The target is a bacterial protein containing a glycoside hydrolase family 19 catalytic domain. Its site spans helices and loops that mix charged, polar and hydrophobic side chains.

Target sequence: MAFPPPSTFHHLDDTMITAEKLLKFAPNIKDAAAHAAALEAARKESTVDNVRRLCAFLGQISVETGGLTLMEENMNYRNPERLDALFSKVKGIEDAKALIAKGPQAIANRVYGGRADLGNGDEASGDGWKYRGSGYKQLTGRYNYREMGKLIGLDLENNPDWVRVNPTAAKVAFAFWDAKKCSPLADAGDIEAVTERVNGPAKLALAERRAATDRALDIWST

Starting sequence of the 64-residue minibinder: MSEIEKVVKAYLEGDKEKARDLYAKYLEANGISLTTDVQVEFEGHLYIIFLKINAQEVGAYRID

The two are predicted to dock like this:
Amino acid sequence: MAFPPPSTFHHLDDTMITAEKLLKFAPNIKDAAAHAAALEAARKESTVDNVRRLCAFLGQISVETGGLTLMEENMNYRNPERLDALFSKVKGIEDAKALIAKGPQAIANRVYGGRADLGNGDEASGDGWKYRGSGYKQLTGRYNYREMGKLIGLDLENNPDWVRVNPTAAKVAFAFWDAKKCSPLADAGDIEAVTERVNGPAKLALAERRAATDRALDIWST
Amino acid sequence: MSEIEKVVKAYLEGDKEKARDLYAKYLEANGISLTTDVQVEFEGHLYIIFLKINAQEVGAYRID
């Protein structure tokens, strides 16, 4: 019979995320071995137990992280025109220049401070910087750090820096995927619905997420 | 009016969500990365349009 054996039959072959495959998928990744080890360890504790689910997951985090190259939101804006144009809380070019001179922490606190949808305190609280987009999922906001912390049993609200580094970054990404019930959607091939769960109603870069999912399928189905 | 000019129009009218959605659609329809800045002339002025995916925000500003 040509059917493959069950995964428990041959435990030496249960690894799905290898450095070799991850480097093919994300050619600009820094330290593919470290990423692969962390992602594989977290995957084994998740519902992502088959190639279709894994590839949908990878398609999402690839776009979120610029091909697994960015583990935190870059708040180091250097162009006052761009900063002012992007965020309504920036009140003109001179305000933008002053914020840039203070640096990325001040910028983050201005633009993400007072965001009730993120559960952030005001600009003076420092929450905009503390809870900036971080990790493979780009987890953002005090509320989301607290709730994710409850889900995975780590005090992320008081230790937000953990979200930006492995192994916690990987644990957060898979826990988010499971909590959002993305695996059944991935089984159905519904990348648009997965994208809505991960990115929200805007579903930004849906075409890129589909293409990344298909590229992952080419790599992981061999 | 071109599809890219519609983005600038929506942005200047203050409908940033419309501008963002139109811009993302334009980039995808033309096979352009969402991290790419686009330059466009609108009503005699030159604009840069860009997208910050993580913040889900669009920006546009005049450069002339």

All structures and effects described here are model predictions, untested by experiment. Each design makes one edit to the parent sequence, meaning the best binder so far.

What does Ala55Leu do in a binder loop?

Result: The edit is predicted to be strongly deleterious. Alanine only grazes target Glu73, Phe87 and Tyr112. Leucine rests against Phe87, but binder Glu28 and Lys52 lose hydrogen bonds to the target backbone, and binder Glu57 leaves target Leu86. The added bulk probably shifts the binder. Ala55 stays.

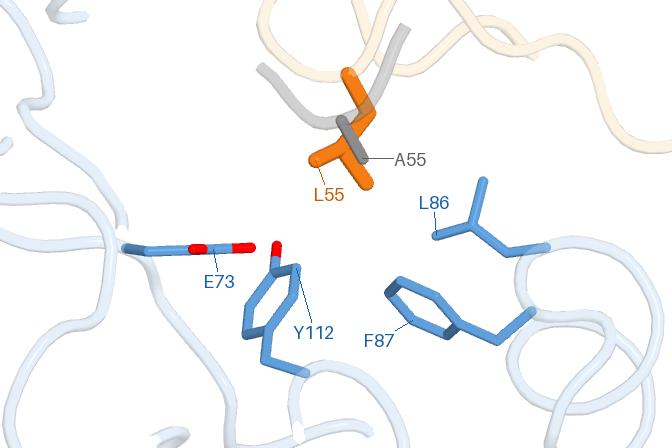
Ala55Leu beside target Glu73, Leu86, Phe87 and Tyr112, with the old side chain gray, the new one orange and target residues blue. These views use one predicted model apiece and draw its polar contacts as dashes; the description keeps to bonds found in a majority of the models.

How does Tyr11Phe, in the binder's first helix, fare?

Result: It is predicted to be deleterious. Tyrosine hydrogen-bonds to the backbone of target Ala85, whereas phenylalanine, lacking the hydroxyl, only lies against that residue. Nonpolar contact apparently cannot replace the bond, so Tyr11 is kept.

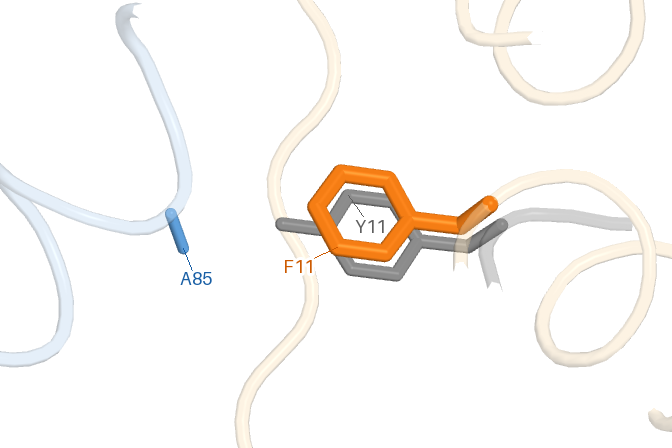
Tyr11Phe beside target Ala85.

What follows from Asn54Asp in a binder loop?

Result: This edit is predicted to be strongly deleterious. Asparagine touches and hydrogen-bonds to target Gln138; with aspartate, the binder cannot be placed reliably. Aspartate has a similar shape but is negatively charged and lacks the amide donor, and either difference could matter. The parent sequence stands.

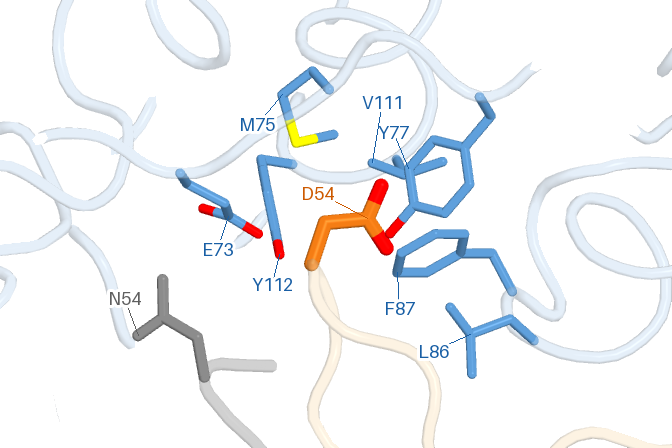
Asn54Asp laid onto the parent's pose, near target Glu73, Tyr77, Phe87 and Tyr112.

What is the effect of Glu28Ser in the binder's second helix?

Result: The change is predicted to be deleterious. Glutamate lies against target Ala205 and hydrogen-bonds to the backbone of Leu206, while serine merely brushes target Ala207. Serine seems too short to span the gap, and Glu28 remains.

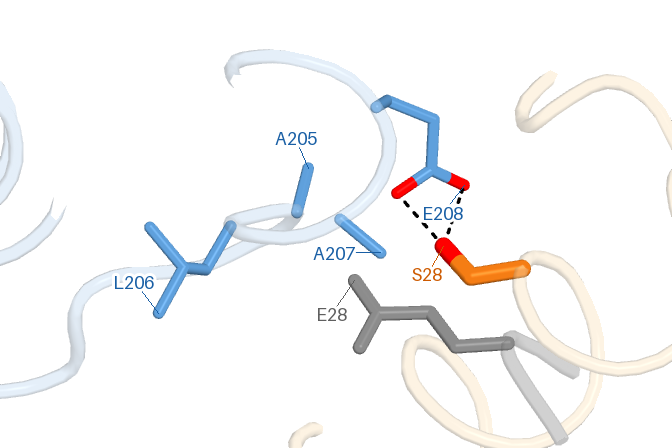
Glu28Ser with target Ala205, Leu206, Ala207 and Glu208.

What about Ala24Val in the same helix?

Result: Valine is predicted to be strongly deleterious. Alanine makes only glancing contact with target Leu204, and the edited design has no dependable binding pose. The contacts do not explain this, though a branched side chain might crowd its neighbours or strain the helix. Ala24 stays.

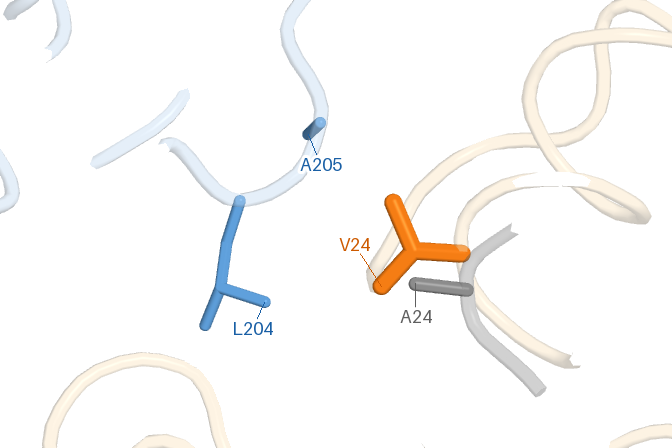
Ala24Val near target Leu204 and Ala205.

How does the binder's loop respond to Asn54Leu?

Result: The edit is predicted to be strongly deleterious. Leucine's side chain cannot reproduce asparagine's hydrogen bond to target Gln138, and the binder's placement becomes uncertain. A purely hydrophobic group probably suits this polar patch poorly. The edit is dropped.

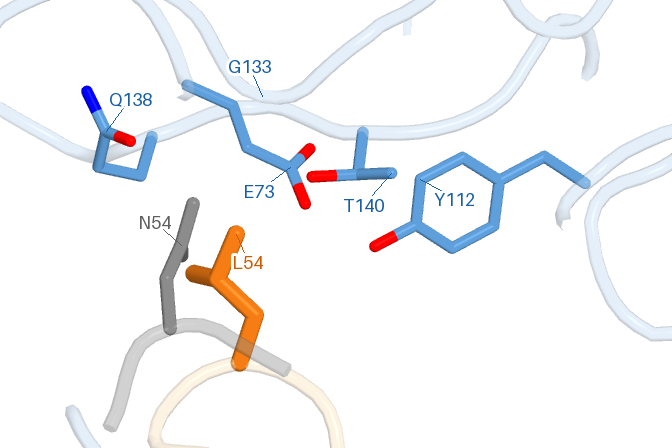
Asn54Leu among target Glu73, Tyr112, Gln138 and Thr140.

What happens with Tyr61His in the binder's third strand?

Result: Histidine is predicted to be strongly deleterious. Tyrosine lies across target Glu81, Arg82 and Ala85, and no trustworthy pose emerges after the edit. The smaller, more polar ring may cover this helical surface less well. Tyr61 is retained.

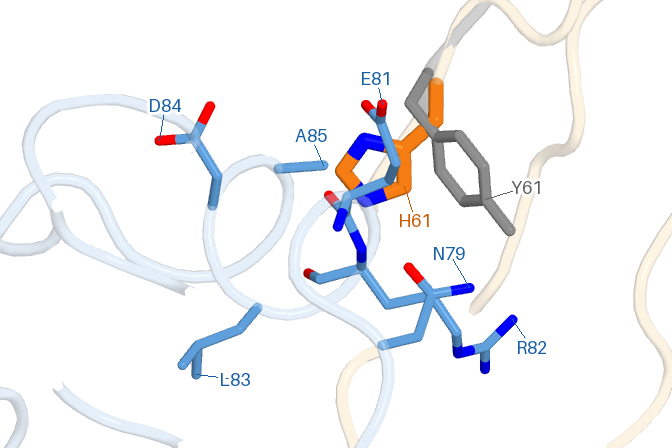
Tyr61His laid onto the parent's pose, near target Glu81, Arg82 and Ala85.

What does Tyr61Trp do at that position?

Result: It too is predicted to be strongly deleterious. Tyrosine's fit against the target helix again gives way to an uncertain pose. Since both a smaller and a larger ring do badly, tyrosine's particular shape, or perhaps its hydroxyl, seems to matter. The parent sequence is unchanged.

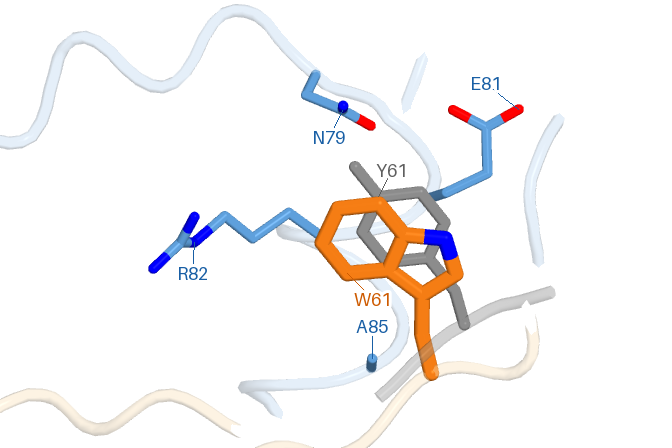
Tyr61Trp with target Asn79, Glu81, Arg82 and Ala85.

How does Asn54His, in the binder's loop, fare?

Result: The edit is predicted to be beneficial. Histidine still touches target Gln138, but trades the hydrogen bond there for one to the backbone of target Glu64, which it also rests against. Unlike aspartate or leucine, its side chain can donate a hydrogen bond, and its ring plausibly fills the space better than asparagine. His54 enters the parent sequence.

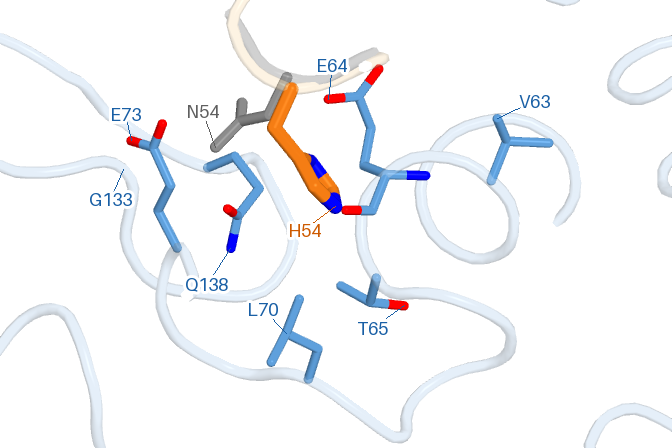
Asn54His among target Val63, Glu64, Glu73 and Gln138.

What follows from Lys16Arg in the binder's second helix?

Result: Arginine is predicted to be beneficial. Lysine hydrogen-bonds to the backbone of target Leu86; arginine bonds to the backbones of both Ala85 and Leu86 and leans on Ser88. Its broad guanidinium group likely bridges neighbouring carbonyls more readily. Elsewhere, binder Glu28 gains a bond to the backbone of target Ala205, and binder Lys52 meets target Tyr77. Arg16 is carried forward with His54.

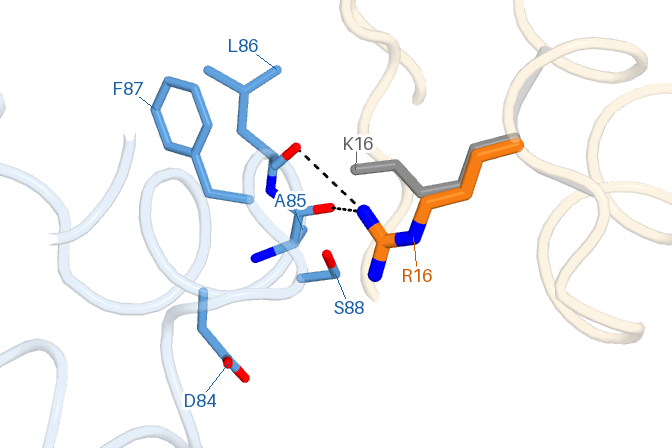
Lys16Arg beside target Ala85, Leu86 and Ser88.

What is the effect of Phe50Ser in the binder's second strand?

Result: This edit is predicted to be strongly deleterious. Phenylalanine covers target Arg82, Ala85 and Leu86, whereas serine offers only a hydrogen bond to Arg82. Binder Glu28 also loses its bonds to the target backbone. New contacts, including a salt bridge from binder Lys52 to target Glu73, apparently cannot make up for the lost hydrophobic cover. Phe50 stays.

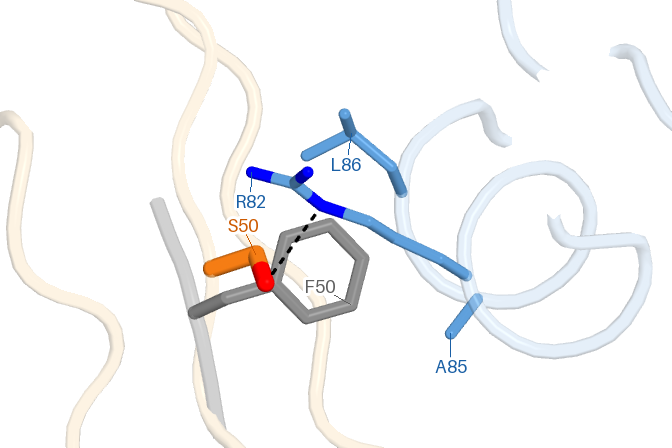
Phe50Ser facing target Arg82, Ala85 and Leu86.

What happens with Asp37Thr in a binder loop?

Result: Threonine is predicted to be strongly deleterious. Aspartate forms a salt bridge with target Arg82, which uncharged threonine scarcely reaches. Binder Glu28 again loses its bonds to the target backbone, although binder His54 gains one to target Gln138. The missing charge pair is the likeliest cause, and Asp37 is kept.

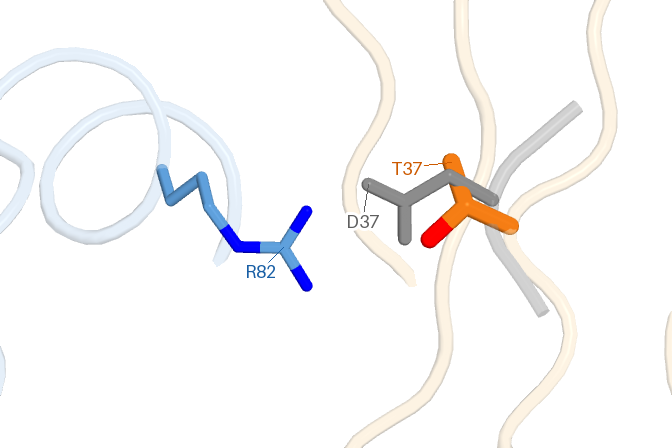
Asp37Thr beside target Arg82.

What about Leu34Tyr, also in a binder loop?

Result: It is predicted to be beneficial. Leucine contacts target Leu204 and Ala205. Tyrosine lies against target Val63, Ala205 and Glu208, and its own backbone hydrogen-bonds to Glu208, while binder Ile53 picks up target Leu204. The broader packing probably accounts for the gain. Binder Glu28 loses its bonds to the target backbone here too, suggesting that their loss alone does not explain the previous two outcomes. Tyr34 joins the parent sequence.

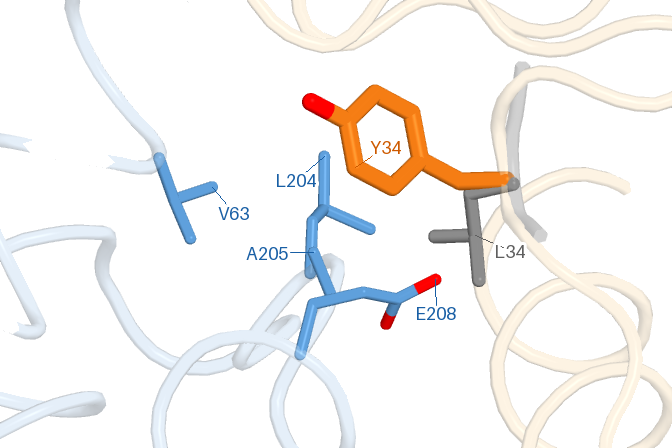
Leu34Tyr with target Val63, Leu204, Ala205 and Glu208.

What does Gln56Leu do in the binder's third strand?

Result: The edit is predicted to be neutral. Both side chains rest on target Leu204, but only glutamine hydrogen-bonds to the backbone of target Asn199. That bond may contribute little, or leucine's greater hydrophobicity may offset its loss. The parent sequence keeps Gln56.

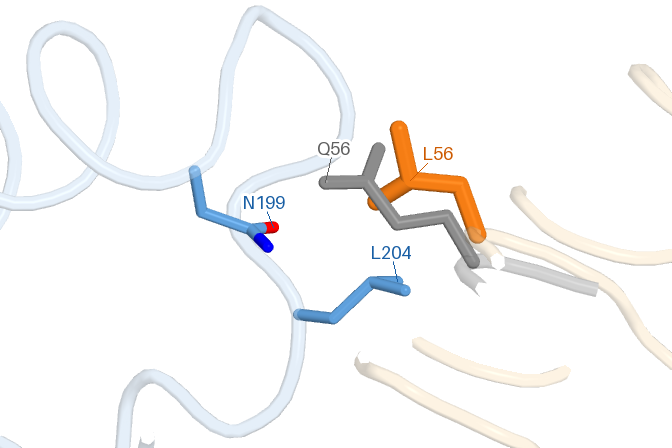
Gln56Leu near target Asn199 and Leu204.

How does Arg16Ile, in the binder's second helix, fare?

Result: Isoleucine is predicted to be strongly deleterious. Arginine's hydrogen bonds to target Ala85 and Leu86 and its contact with Ser88 disappear, with nothing lasting in their place. Unlike lysine and arginine, isoleucine is short and has no side-chain donor, which likely explains the drop. Arg16 stays.

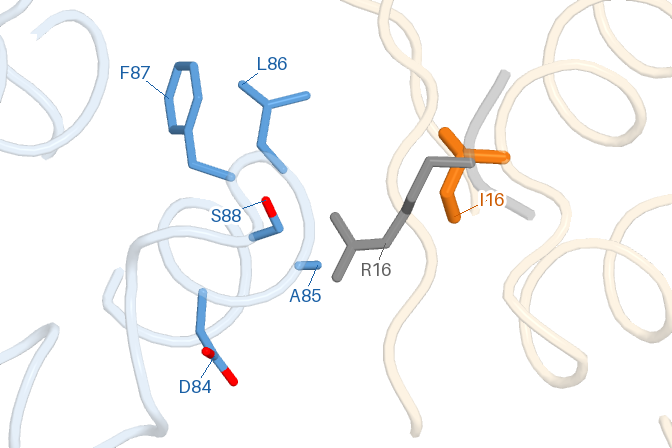
Arg16Ile beside target Ala85, Leu86 and Ser88.

The best design overall combines Asn54His, Lys16Arg and Leu34Tyr. It is predicted to be far better than the starting binder, and its interface is modelled with confidence.

Final sequence: MSEIEKVVKAYLEGDREKARDLYAKYLEANGISYTTDVQVEFEGHLYIIFLKIHAQEVGAYRID

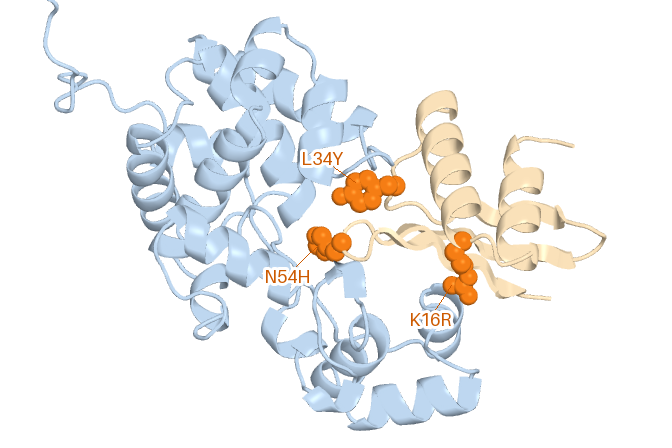
The final complex, with the target pale blue, the binder pale orange and the side chains from Lys16Arg, Leu34Tyr and Asn54His as orange spheres.

The predictions favor a binder that grips the target from Glu81 to Ser88 in several ways. Binder Phe50 and Tyr61 supply aromatic cover, Asp37 supplies a negative charge opposite target Arg82, and binder Tyr11 and Arg16 supply hydrogen bond donors that reach the target backbone. Elsewhere, they favor a polar ring that can donate a hydrogen bond at binder position 54, between target Glu64 and Gln138, and tyrosine at position 34 against target Val63, Ala205 and Glu208. Binder position 28 does better with glutamate's reach than with serine, while position 56 accepts glutamine or leucine against target Leu204.

On the binder, the predictions argue against adding bulk at Ala24 or Ala55, swapping Tyr61 for histidine or tryptophan, and placing aspartate or leucine at position 54. They also disfavor removing the ring of Phe50, the charge of Asp37, or the donors at positions 11 and 16.